# Reading a nanobody's interface with a Thermococcus MIP18-like protein

The target was a MIP18 family-like domain-containing protein from Thermococcus, possibly just one domain of it: MNAEEIYDRLRRVNEPITEMDIVSLGLVERVTVDEDGVKIYLRLAEGIRHPFQNALSWPVRWRIVRDVVKALDDVPKLEILEARNLTRYYPEED

The starting binder was this nanobody, numbered sequentially rather than by an antibody scheme: QVQLQESGGGLVQAGSSLRLACAATGSNFEPIDMGWYRQAPGKQRGMVAIIYSNGRTDYADSVKGRFTISRDNAKNTVYLQMNSLKPEDTATYYCHALILLKGRGVVRLGDYWGQGTQVTVSS

The site included a target helix bearing Ala3, Glu4, Tyr7 and Arg11, and a strand running from Glu29 to Val33. The binder's CDR3 paired with that strand through backbone hydrogen bonds, while CDR1 and CDR2 reached the target's Met20, Ser24 and the loop around His50.

Every structure here, and every gain, loss or tie, was computed rather than measured. Each design was built on and compared with the template, the leading sequence at that point.

## The CDR3 strand and its CDR2 neighbors

The first design combined R56V, L100V and V107K, and it scored below the template. The binder's Arg56 had hydrogen-bonded to the backbone of target Thr18 and rested on Met20. Its Leu100 and Val107 had both met target Tyr7, with Val107 also touching Ala3 and Glu4. The new complex could not be placed reliably, though shortening two side chains and charging a snug nonpolar position were all plausible costs.

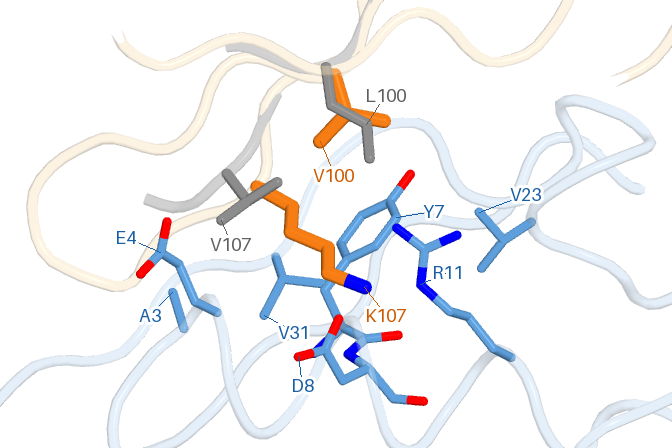
V107K and L100V, overlaid on the template's pose near target Ala3, Glu4 and Tyr7, with old side chains gray, new ones orange and target residues blue. In every panel, a dashed line is a polar contact in that particular model; the text goes by what most predictions agree on, which may be fewer bonds.

L109W on its own was expected to reduce affinity. The binder's Leu109 had lain against target Gly26 and Glu29, pairing with the Glu29 backbone. No dependable pose emerged with tryptophan, so all that could be said was that the larger ring did not help in this sequence.

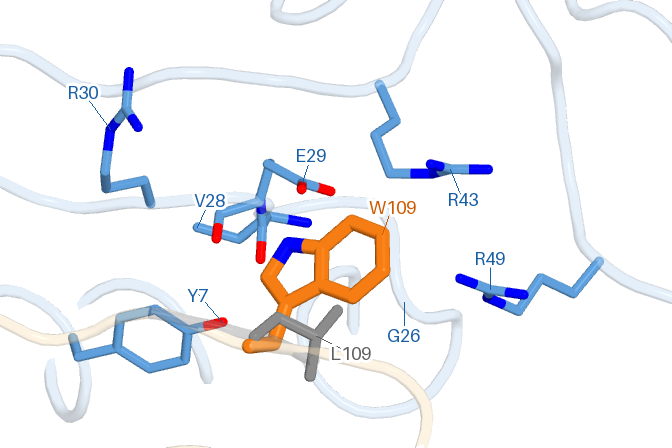
L109W, overlaid on the template's pose beside target Gly26, Glu29 and Arg30.

With Y52Q, V106I and D111Y, predicted binding was reduced. In the template, binder Tyr52 had touched target Met20 and bonded to the His50 backbone, Val106 had met Arg30 and Thr32, and Asp111 had formed a salt bridge with Arg49. The new arrangement was uncertain, and the lost ring, added bulk or missing charge could each have been responsible.

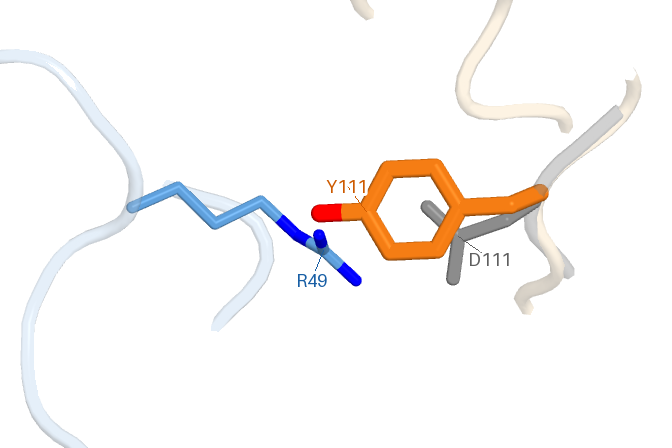
D111Y, overlaid on the template's pose next to target Arg49.

The combination I50V, S53A and V107T came out behind in the prediction. Binder Ile50 had leaned on target His50, and Ser53 had hydrogen-bonded to Ser24. Alanine cannot make that side-chain bond, and threonine brought a hydroxyl to Val107's place against the helix, but without a trustworthy pose these remained possible explanations.

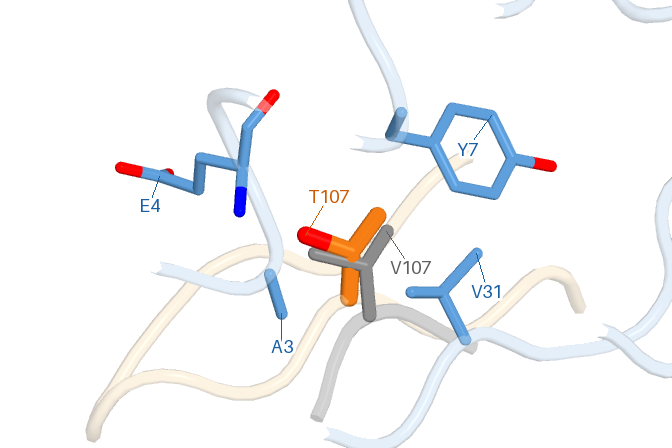
V107T, overlaid on the template's pose among target Ala3, Glu4, Tyr7 and Val31.

## Around the target's Ser24 and Arg49

A design carrying S53L, G105R, L109F and D111Y scored below the template. It removed the binder's side-chain bonding partners for target Ser24 and Arg49. It also enlarged binder Gly105 and Leu109, whose backbones had paired with target Val33 and Glu29. The model settled on no clear complex, and no single mutation could be blamed.

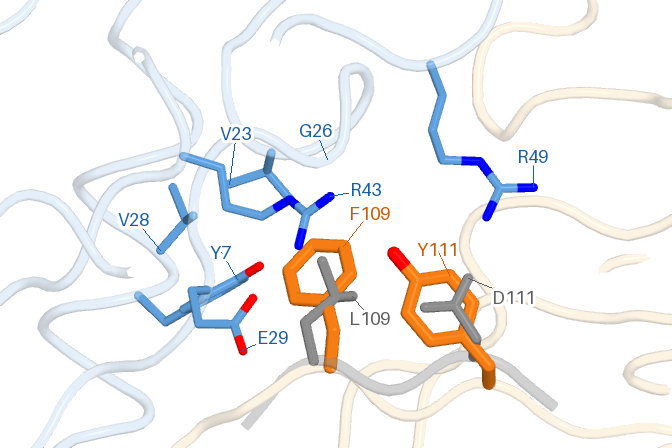
L109F and D111Y with target Gly26, Glu29, Arg43 and Arg49.

Pairing I32H with R56V reduced predicted binding. The binder's Ile32 had offered a nonpolar surface to target Val23 and Ser24, which a polar histidine may have matched less well. Valine at binder position 56 could not reproduce arginine's bond to target Thr18. The resulting pose was too uncertain to check either idea.

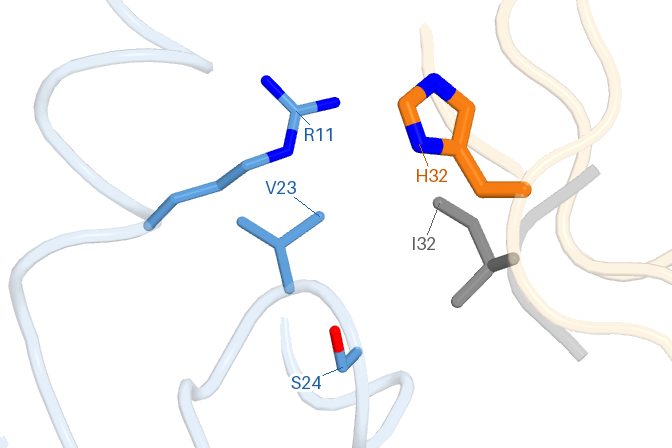
I32H near target Arg11, Val23 and Ser24.

S53F, L109W and D111S together were expected to reduce affinity. Again the binder lost the hydroxyl that had bonded to target Ser24 and the charge that had paired with Arg49, this time while gaining two large rings. Its placement was unresolved, and the starting sequence remained the template.

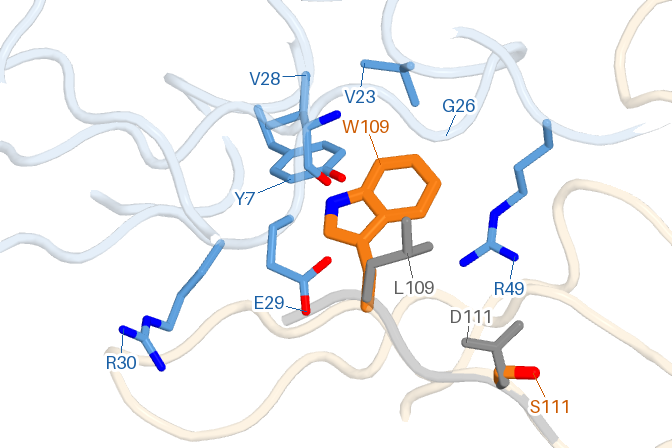
L109W and D111S, overlaid on the template's pose near target Gly26, Glu29 and Arg49.

## From the CDR3 tip along the strand

R104E improved predicted binding and became the template. Neither arginine nor glutamate at this binder position held a consistent target contact, although framework Tyr37 newly met target His50. The contacts did not explain why the charge reversal helped.

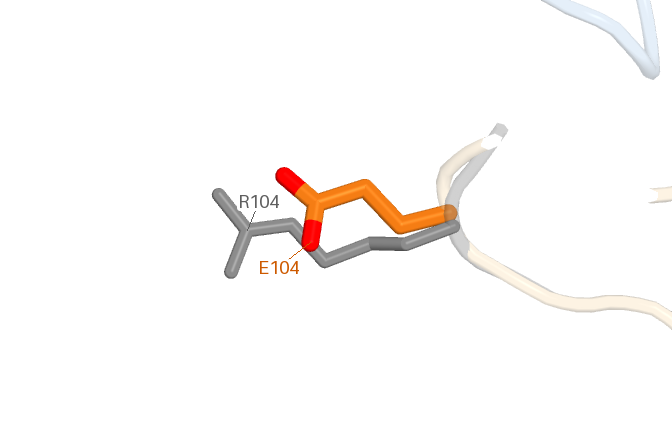
R104E, with no target residue close enough to be drawn.

V106I scored far below the new template. The binder's Val106 had sat against target Arg30 and Thr32, and with isoleucine the model found no convincing placement. Both side chains are branched and suit strands, so the result suggested little tolerance for even one extra carbon here.

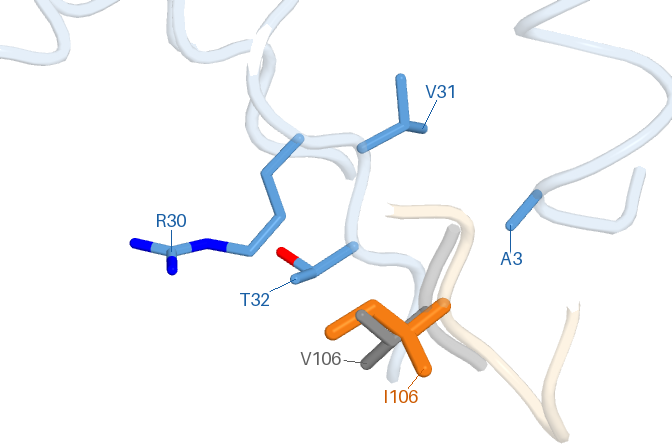
V106I beside target Arg30, Val31 and Thr32.

R108Q with L109W came out ahead in the prediction, and both were carried forward. Binder Gln108 still lay against target Arg30, without placing a second positive charge beside it. Trp109 kept the backbone pairing with target Glu29, added hydrogen bonds to the Gly26 and Val28 backbones, and reached Arg43 and Ile48. Elsewhere, binder Asp33 and Lys102 gained salt bridges to target Arg49 and Glu4, while Tyr37 left His50.

Tryptophan had scored lower in the starting sequence, so its value seemed to depend on context, perhaps on Gln108, Glu104 or both.

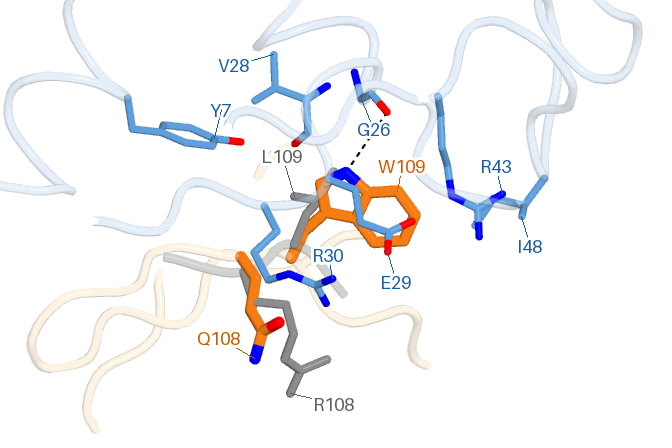
L109W and R108Q with target Gly26, Val28, Glu29, Arg30, Arg43 and Ile48.

## CDR1, CDR2 and the ends of the CDR3 strand

I32W and R56W were expected to reduce affinity sharply. The binder's Ile32 had been touching target Ser24, and its Arg56 had rested on Met20. No reliable complex formed with the two tryptophans. Their bulk may have been hard to accommodate, though the earlier histidine and valine pair had also scored lower, hinting at a preference for at least one original side chain.

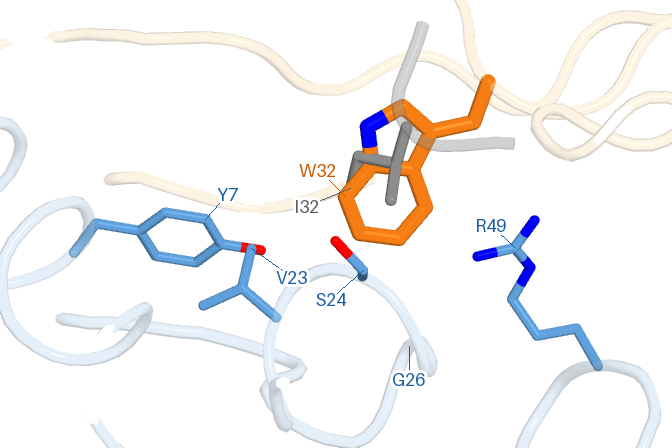
I32W near target Val23, Ser24 and Gly26.

The set D58N, L101H, G105N and G110Q scored above the template and replaced it. Binder residue 58 went from touching target His50 to grazing Pro51, and Asn105 kept glycine's backbone bond to Val33. Binder positions 101 and 110 had no lasting contact before or after. The gains lay nearby: Lys102 formed a salt bridge with target Asp8, and Glu104 made a backbone bond with Ala3. The CDR3 tip may have settled better against the helix, but no mutation could be credited individually.

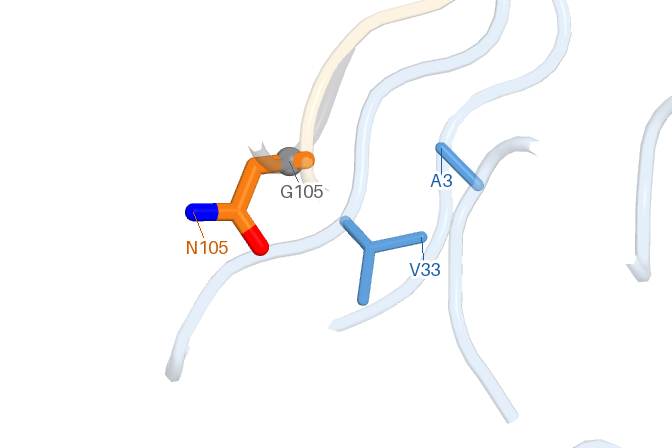
G105N with target Ala3 and Val33.

## Opposite the target's Glu29 and Arg30

Q108R and W109L restored two starting residues, and predicted binding was reduced. Binder Arg108 only brushed target Glu29 and Arg30. Leu109 preserved the strand pairing but lost tryptophan's bonds to target Gly26 and Val28 and its reach to Arg43. Binder Ser53 and Leu98 also let go of target Ser24 and Arg49. This supported the glutamine and tryptophan as a pair without separating their roles.

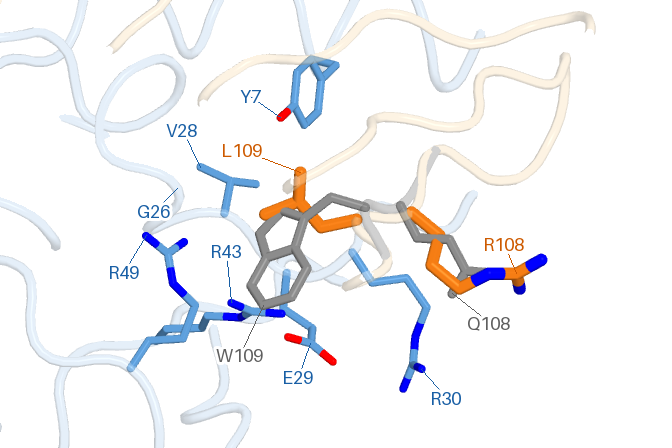
W109L and Q108R near target Gly26, Val28, Glu29, Arg30 and Arg43.

A broader reversion, E104R, N105G, Q108R and W109L, came out far behind the template. Tryptophan's extra bonds vanished again, as did the Ser53 and Leu98 contacts. Binder Gly105 still paired with target Val33, but Arg104 merely skimmed Asn2 and Ala3, without the backbone bond. Binder Glu30 lost its salt bridge to target Arg11. New contacts from Tyr52 to target Leu25 and Asp111 to target Arg43 did not compensate. The steeper drop suggested that Glu104, Asn105 or both contributed.

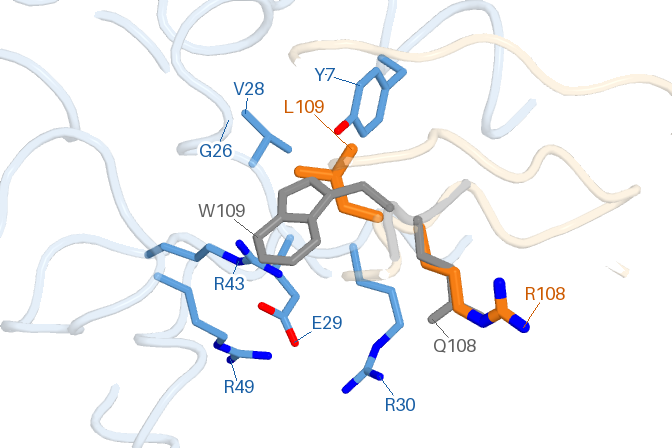
W109L and Q108R from the four-mutation design, with target Gly26, Glu29, Arg30 and Arg43.

## Around the target's Met20 and Pro51

With Y52N, N58S and L100D, predicted binding fell steeply. Binder residue 52 left target Met20 for Phe52, while Ser58 met Pro51 and Phe52. Asp100 stayed against target Tyr7 and added a hydrogen bond, and Lys102 reached that ring too. However, binder Glu30 lost target Arg11, and both Ile32 and Ser53 lost Ser24. Trading hydrophobic side chains for small polar ones appeared to shift the binder at a cost the new contacts could not repay.

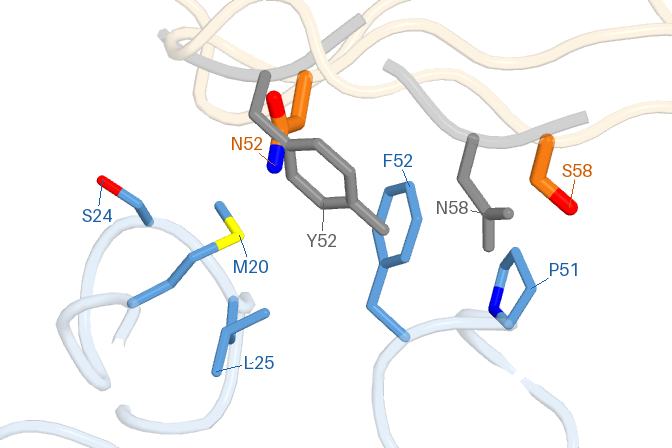
Y52N and N58S near target Met20, Pro51 and Phe52.

D33V, N54T and Q108F were expected to enhance affinity, and all were kept. Binder Val33 lightly touched target Pro51 as well as Ser24, which aspartate had only grazed. Thr54 made firmer contact with target Met20 than asparagine had, and Phe108 took over the contact with Arg30, where an aromatic face can suit arginine's flat, charged end. Binder Tyr52 gained target Leu25, while Lys102 lost Asp8. Better nonpolar packing was a reasonable inference for the group as a whole.

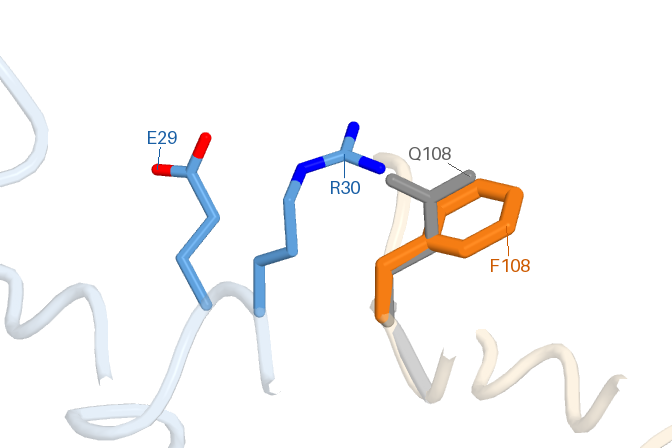
Q108F beside target Glu29 and Arg30.

## The whole interface

That design was the best overall, scoring far above the start with a confidently modelled interface: QVQLQESGGGLVQAGSSLRLACAATGSNFEPIVMGWYRQAPGKQRGMVAIIYSTGRTNYADSVKGRFTISRDNAKNTVYLQMNSLKPEDTATYYCHALILHKGENVVFWQDYWGQGTQVTVSS

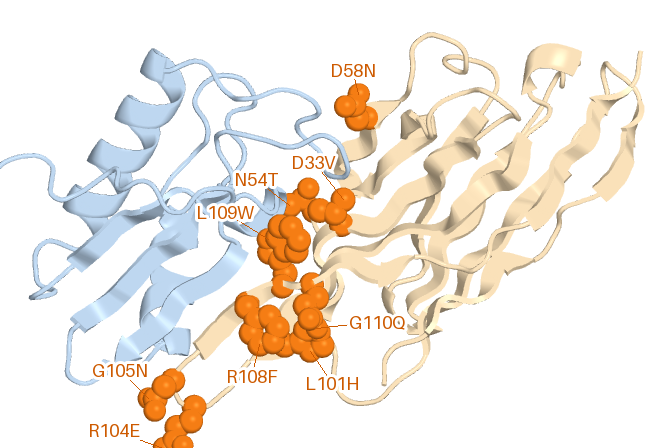
The final complex, with the target pale blue, the binder pale orange and side chains that differ from the start as orange spheres.

The predictions favored a CDR3 that paired with the target strand through binder residues 105, 107 and 109. Along it, they preferred valine at 106, an uncharged residue at 108 opposite target Arg30, and tryptophan at 109 when accompanied by that neighbor and Glu104. Binder Val107 and Leu100 supplied nonpolar cover for target Tyr7.

Beyond the strand, the favored binder set Tyr52, Thr54 and Arg56 around target Met20, with Ile32 on Ser24 and Ile50 on Pro51. Its Glu30, Lys102 and Asp111 complemented the charges of target Arg11, Glu4 and Arg49.

The clearest things to avoid in these predictions were isoleucine at binder position 106 and arginine at 104. With less certainty, because the mutations came in groups, they also disfavored polar replacements at 107, small polar residues at 52 and 100, large rings at 32 and 56, and losing the acid at 111.